The target is an archaeal YhbY family RNA-binding protein.

Target sequence: MLPVLRSRAMLLEPAVRIGKNGLTPAVIREIDALLDKRKLVKIKLLKSSMETAEKQQLITAAAKETGALLVQSAGMTFALYREAPGPRPK

Starting minibinder: QSLAEQAYRVLQRKYDELERKTGRASEVESPVNKATALYKKLGGKDSEELLEALSDAFYKVEDLLDQ

Predicted starting complex, target first:
């Protein structure tokens, strides 16, 4: 499962780009909608001077806020995966 | 056009790009050679072992490109 997802992520173009404003509620909503539609989404960080710790915190928060699995991160990109949940609770 | 075949072509392009832009391709030569050898051994057929080798090599190349 994971090796397939990592390989598929290699082939994806970034669907979301995160700029200087970082992980805003609007960005989280965009990622959430794309995960619903595509399950596997590649994200590009545009901040060229971002420290490693800042990058990791942003990626961790993105996965947490969307309930997605972090498939891989490398350089200034990362990929999230979310399977469709079962029926929504009331 | 298996996932492994597509991944192999992408890996080759990124490996060449790393050398052109940085001259640092030798730093990831071992994982790239391992993935290449396995790809040829398996005839480009999908398997978890091959896909893992290809993606491992690719992401190591990508890490260096973004430094």
């Amino acid at each position: 499962m994971l090796p397939v997802l990592r390989s598929r992520a290699m082939l994806l173009e970034p669907a979301v780009r995160i700029g200087k404003n970082g992980l805003t509620p609007a960005v989280i909503r965009e990622i959430d909608a794309l995960l619903d539609k595509r399950k596997l989404v590649k994200i590009k960080l545009l901040k060229s001077s971002m420290e490693t710790a800042e990058k990791q915190q942003l990626i961790t928060a993105a996965a947490k806020e969307t309930g997605a699995l972090l498939v891989q991160s490398a350089g200034m990109t990362f990929a999230l995966y979310r399977e469709a949940p079962g029926p929504r609770p009331k | 056009q298996s996932l492994a075949e597509q991944a192999y072509r992408v890996l080759q392009r990124k490996y060449d790009e790393l050398e052109r832009k940085t001259g640092r391709a030798s730093e990831v030569e071992s994982p790239v050679n391992k993935a290449t050898a396995l790809y040829k051994k398996l005839g480009g057929k999908d398997s978890e072992e091959l896909l893992e080798a290809l993606s491992d090599a690719f992401y190591k190349v990508e890490d260096l490109l973004d430094q």

All structures and binding outcomes here are computed predictions, not measurements.

The first step makes A7I and L51Y in the binder. Ala7, in helix 1, rests on target Met10, while Leu51, in helix 3, touches target Pro3, Val4 and Ser7. The pair seems to diminish predicted affinity sharply, so the starting design remains the current lead. No reliable binding mode emerges, perhaps because one or both larger side chains do not fit.

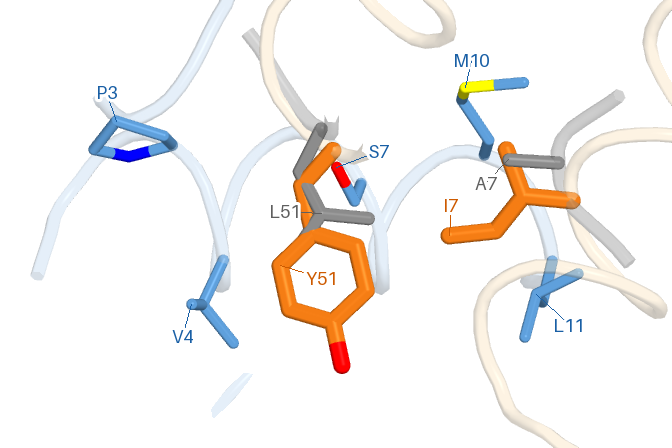
L51Y and A7I are shown with old side chains in gray, new ones in orange, and target Pro3, Val4, Ser7, Met10 and Leu11 in blue. In every panel, a dashed line is a polar contact in that particular model; the text follows the consensus of the predictions, so the two can differ.

Step 2 pairs K45R, at a loop position without steady target contact, with L54I, where the helix 3 leucine only grazes target Met10. Following these mutations, predicted binding is enhanced, and this becomes the current lead. Binder Ile54 now packs against Met10, although binder Leu3 loses target Leu11. Since the new arginine makes no lasting contact, a snugger hydrophobic fit around the methionine is the likelier explanation.

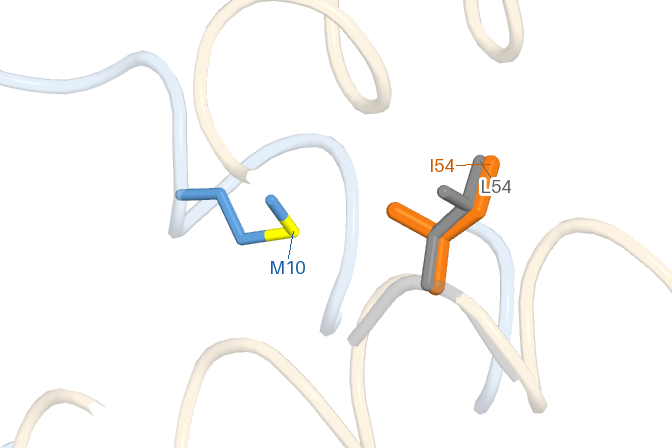
L54I is shown beside target Met10.

Step 3 makes A7M, next to target Met10, and E48K, where the helix 3 glutamate hydrogen-bonds to the backbone of target Met1. If tested, this variant should come out far behind the current lead. Binder Met7 reaches target Ser7, Met10 and Leu11, but the lysine finds no partner, and other helix 1 residues lose contacts with target Val4, Arg8 and Leu11. The longer side chain may wedge that helix away.

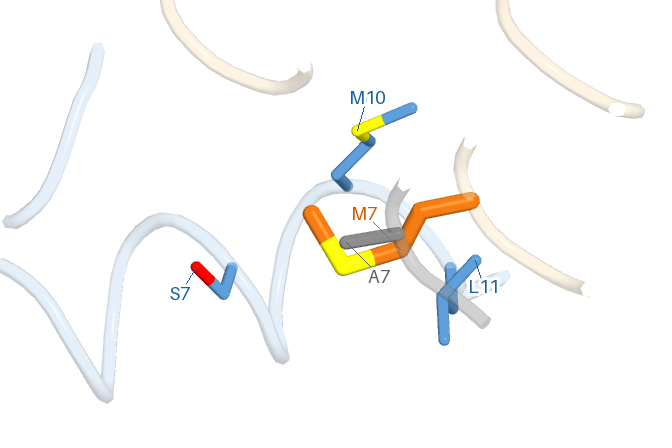
A7M is shown with target Ser7, Met10 and Leu11.

Step 4 combines L3M, Q6L, E52Q and D63E. In helix 1, Leu3 covers target Val4, Ser7 and Arg8, and Gln6 meets target Leu11. In helix 3, Glu52 brushes target Pro3, and Asp63 touches target Ala74 and bonds to the Gly75 backbone. The set seems to lower modelled affinity greatly. The Val4 and Ala74 contacts go and the Leu11 contact fades, which may outweigh new salt bridges to target Arg6 and Lys44.

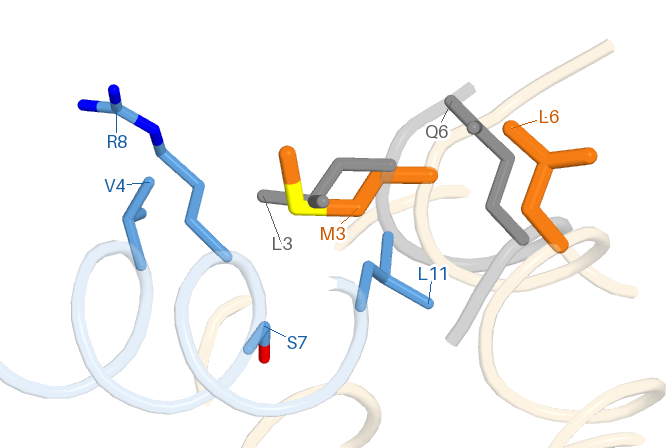
L3M and Q6L are shown with target Val4, Ser7, Arg8 and Leu11.

Step 5 makes Y8F and D46S, off the interface, plus L51I and S55I. Binder Leu51 lies on target Pro3 and Val4, and binder Ser55 against target Arg6. After these changes, predicted binding is much reduced. The complex cannot be modelled with confidence; two beta-branched side chains may crowd this face of helix 3.

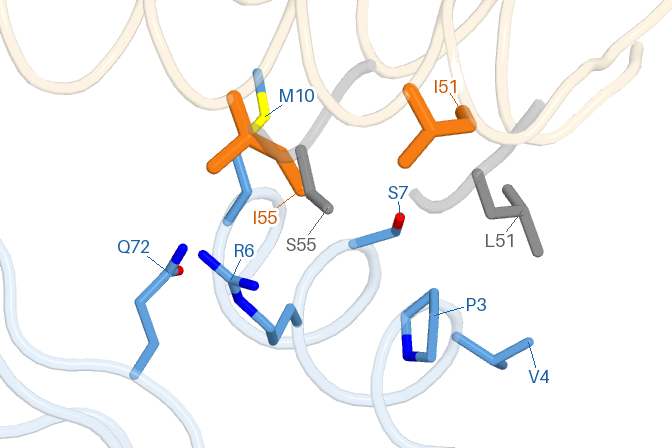
S55I and L51I are shown with target Pro3, Val4, Arg6 and Ser7.

Step 6 introduces A7R, E48Y and L51E, at positions touching target Met10, Met1 and the Pro3–Val4 patch, respectively. In a test, this design would be expected to trail the current lead badly. No dependable pose is found, plausibly because charges now occupy two nonpolar contact sites, where shedding water is costly.

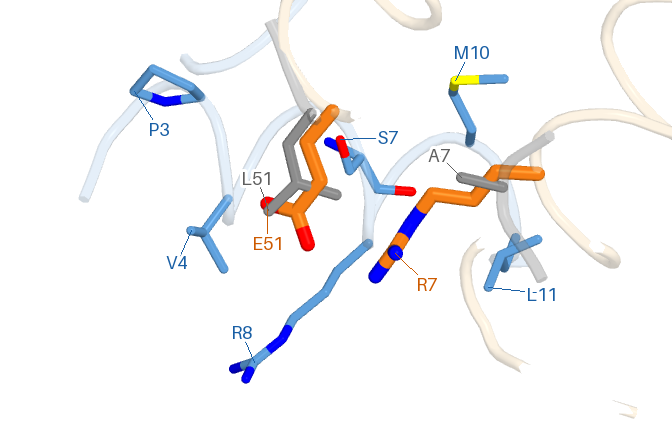
L51E and A7R are shown with target Pro3, Val4, Ser7 and Met10.

Step 7 makes E48H, I54M, Y59H and D66A along helix 3. Binder Glu48 and Asp66 bond to the backbones of target Met1 and Met76, and binder Ile54 meets target Met10. Binder Tyr59 lies across target Arg6, Met10, Gln72 and Ala74, hydrogen-bonding to the backbone of the first two. The combination appears to weaken predicted affinity. Those hydrogen bonds disappear: His48 touches target Pro3, Met54 only skims Met10, His59 bonds to the target's Ser73 backbone, and Ala66 rests on target Gly75. The replacements probably recover too little of what is lost.

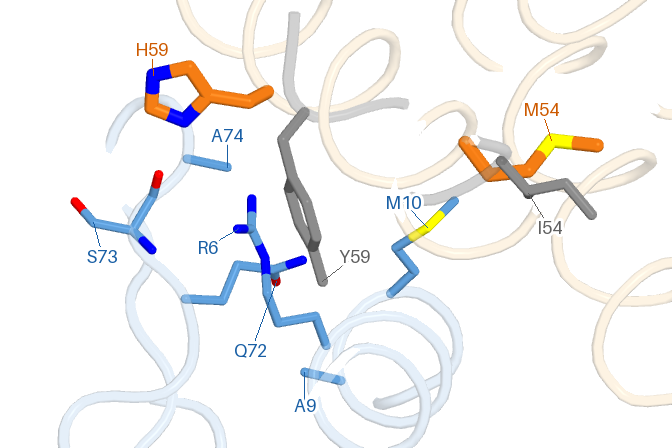
Y59H and I54M are shown with target Arg6, Met10, Gln72, Ser73 and Ala74.

Step 8 brings S55P, F58I and D66Q, where the old residues contact target Arg6, Met10 and the Gly75–Met76 loop, respectively. Following these mutations, computed binding falls steeply. There is no trustworthy pose to interpret, but proline lacks the backbone NH that a helix relies on and could distort helix 3.

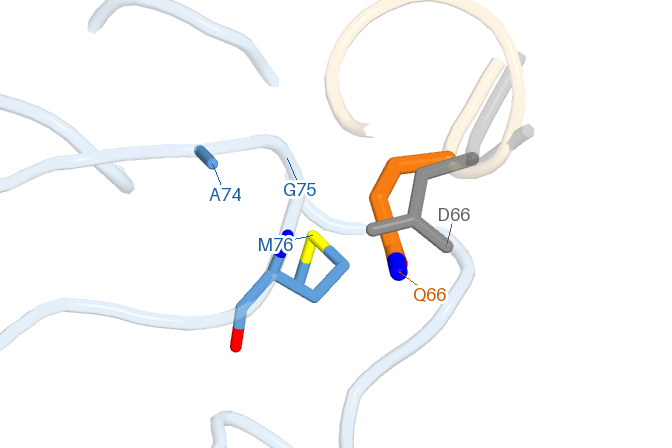
D66Q is shown with target Ala74, Gly75 and Met76.

Step 9 tries L3K, V10E and E52K. Binder Leu3 sits on target Val4, Ser7 and Arg8, its helix 1 neighbor Val10 on target Met10 and Leu11, and binder Glu52 just reaches target Pro3. If tested, the variant should rank far below the current lead. Its placement is uncertain, and trading two hydrophobic contact residues for charged ones is a likely cause.

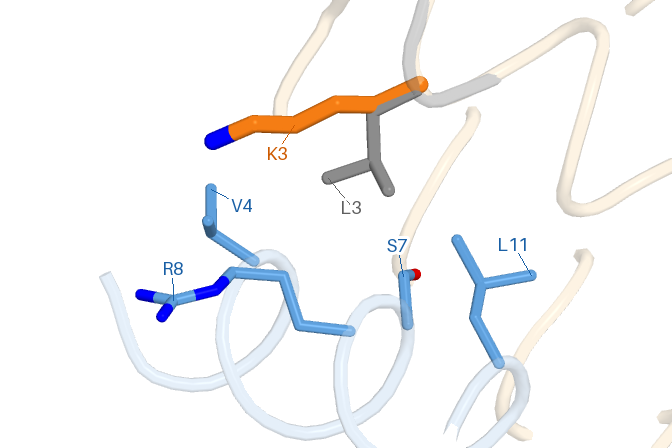
L3K is laid onto the earlier design's pose, with target Val4, Ser7, Arg8 and Leu11.

Step 10 makes L51Y over target Pro3 and Val4, S55E beside target Arg6, and Y59F, which removes the hydroxyl from a tyrosine bonded to the target backbone. Together they seem to cut predicted affinity severely. No convincing complex forms. L51Y also features in the first step, which casts suspicion on bulk there without isolating it.

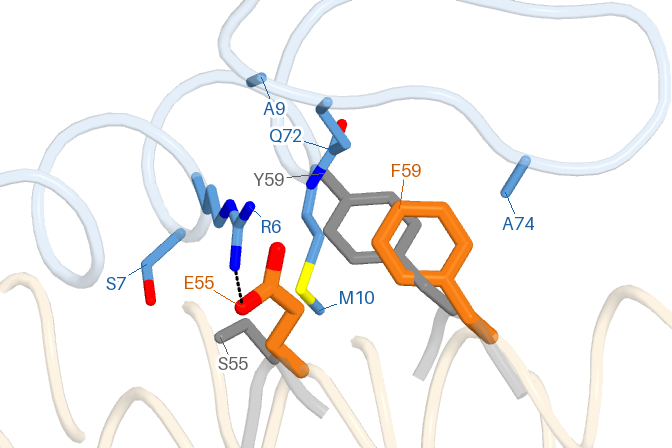
Y59F and S55E are shown with target Arg6, Ser7, Met10, Gln72 and Ala74.

Step 11 combines V10T, L51A, F58M and Y59L. Binder Leu51 covers target Pro3 and Val4, and the other three old residues all touch target Met10. With these mutations, modelled binding is greatly reduced. The pose is unresolved, possibly because too much nonpolar surface is removed at once.

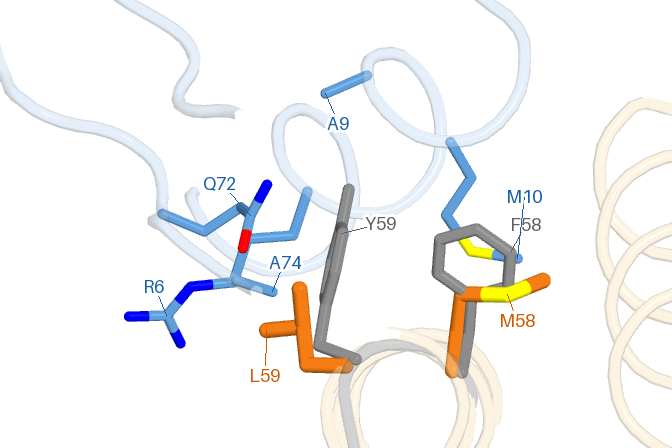
Y59L and F58M are laid onto the earlier design's pose, with target Arg6, Met10, Gln72 and Ala74.

Step 12 makes Q6R beside target Leu11, K34R in helix 2 off the interface, and Y59E, where the tyrosine spans target Arg6, Met10, Gln72 and Ala74. If tested, this design should come out ahead, and it becomes the current lead. Binder Glu59 forms a salt bridge with target Arg6 while still packing on Gln72 and Ala74. The binder's own Arg6 keeps the Leu11 contact, and its Ser55 gains a hydrogen bond to target Ser7, though a few other contacts lapse. Charge pairing at position 59 plausibly drives the gain, but it is not tested alone.

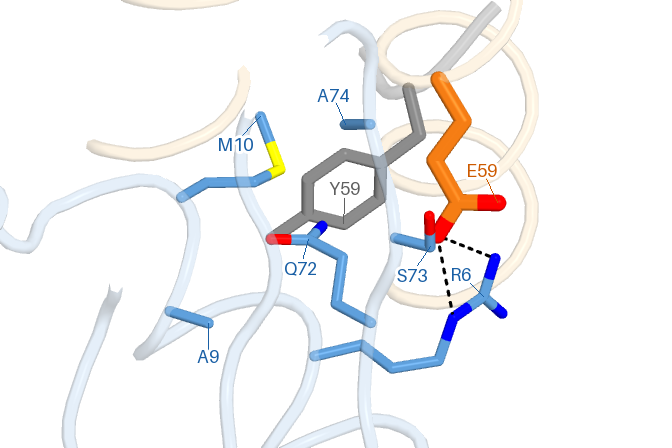
Y59E is shown with target Arg6, Met10, Gln72 and Ala74.

Step 13 introduces A53L, F58Y and E59F. Binder Ala53 has no stable target partner, Phe58 now touches target Met10, Gln72 and Ala74, and Glu59 pairs with target Arg6. The trio seems to diminish predicted affinity greatly. Binder Tyr58 keeps only Met10, while Phe59 packs on Met10, Gln72 and Ala74 but cannot form a salt bridge. Its ring is probably a poor substitute for the charge.

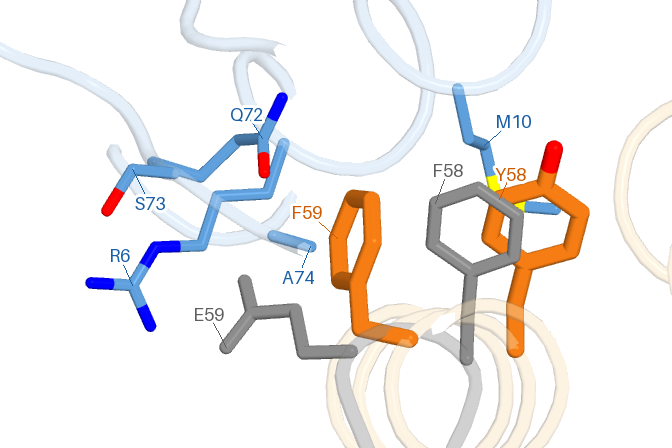
E59F and F58Y are shown with target Arg6, Met10, Gln72 and Ala74.

Step 14 makes Y15F, off the interface, with S55N, F58H and E59D. Binder Ser55 contacts target Arg6 and Ser7, while binder Phe58 and Glu59 share target Gln72 and Ala74. Following these mutations, predicted binding is reduced. Binder Asn55 adds hydrogen bonds to the target backbone and Asp59 retains the salt bridge, but His58 touches only target Met10, and neither it nor Asp59 packs on Gln72. Extra hydrogen bonds apparently do not repay the lost packing.

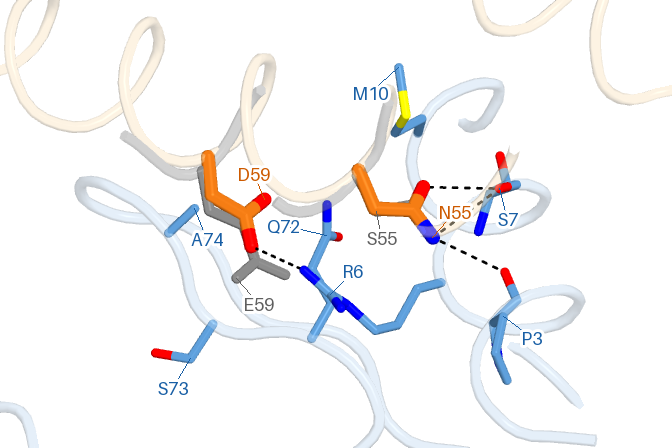
S55N and E59D are shown with target Pro3, Arg6, Ser7, Gln72 and Ala74.

Step 15 combines L42N, E48D, D56N and D66S. On the binder, Leu42 in helix 2 has no steady contact, Glu48 now rests on target Pro3, Asp56 forms a salt bridge with target Arg6, and Asp66 meets target Lys47, Gly75 and Met76. In a test, this variant should beat the current lead, and all four mutations carry forward. Asp48 stays on Pro3, Asn56 hydrogen-bonds to target Arg6, and Ser66 keeps Gly75 and a backbone hydrogen bond with Lys47. These contacts do not readily explain the gain.

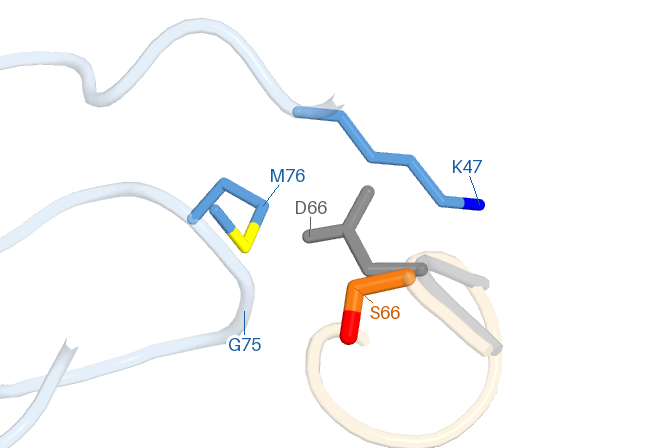
D66S is shown with target Lys47, Gly75 and Met76.

Step 16 makes L3F, over target Val4, Ser7 and Arg8, and F58W, over target Met10, Gln72 and Ala74. The pair seems to reduce computed affinity sharply. The tryptophan keeps the same partners, but binder Phe3 trades Val4 for target Leu11, and binder Ser66 loses target Lys47. The larger rings may shift how the binder sits.

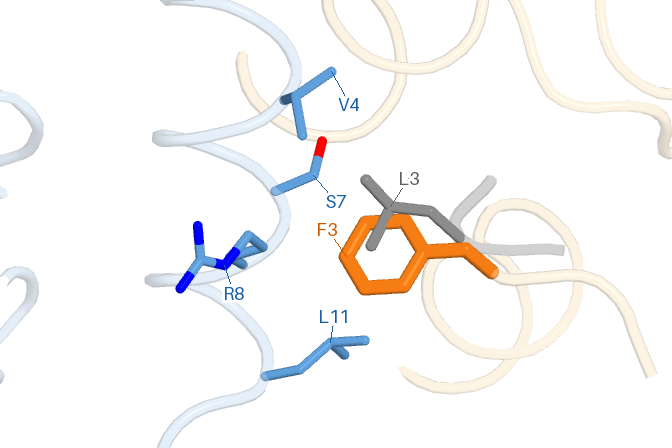
L3F is shown with target Val4, Ser7, Arg8 and Leu11.

Step 17 tries V10H beside target Met10, D48E beside target Pro3, and E59D, where the glutamate engages target Arg6, Gln72 and Ala74. After these changes, predicted binding is weaker. Binder His10 and Glu48 add hydrogen bonds to the target backbone, and Asp59 keeps the salt bridge and a hydrogen bond to Gln72. However, it no longer packs on Gln72, and binder Phe58 leaves both Gln72 and Ala74. As in step 14, aspartate may be too short.

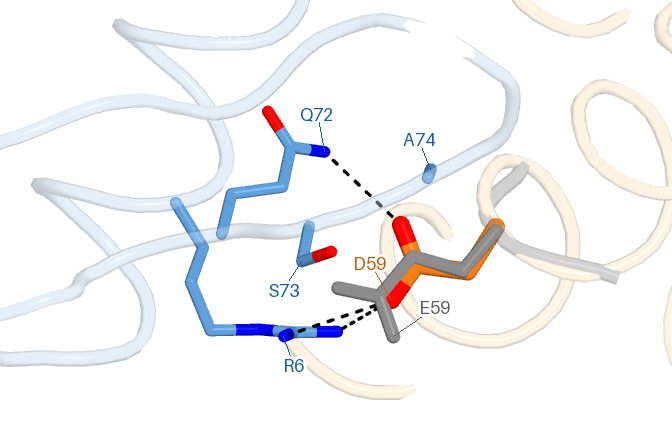
E59D is shown with target Arg6, Gln72, Ser73 and Ala74.

The best design overall comes from step 15 and is predicted to bind far better than the start. It carries Q6R, K34R, L42N, K45R, E48D, L54I, D56N, Y59E and D66S.

Final sequence: QSLAERAYRVLQRKYDELERKTGRASEVESPVNRATALYKKNGGRDSDELLEAISNAFEKVEDLLSQ

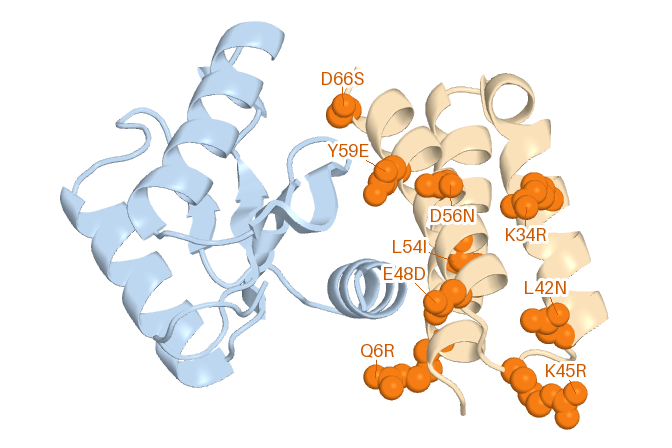
The final complex is shown with the target in pale blue, the binder in pale orange, and side chains that differ from the start as orange spheres.

Against this target, the predictions favor a closely fitted nonpolar face on binder helices 1 and 3. The binder's Ala7, Val10, Ile54 and Phe58 surround target Met10, while its Leu3 and Leu51 cover the target helix around Val4. Beside this patch they favor glutamate at position 59, long enough to pair with target Arg6 while packing on target Gln72 and Ala74. Compact polar residues complete the interface: binder Ser55 and Asn56 bond to target Ser7 and Arg6, and binder Asp63 and Ser66 meet the target loop at Gly75.

The predictions disfavor bulkier side chains at binder positions 3, 7, 51 and 58, charges on the nonpolar face, proline within helix 3, and shortening Glu59 or removing its charge. Because mutations always come in groups, each preference is an inference, but the favored designs preserve the packing around target Met10, and added hydrogen bonds do not appear to compensate when packing on the Gln72–Ala74 strand is lost.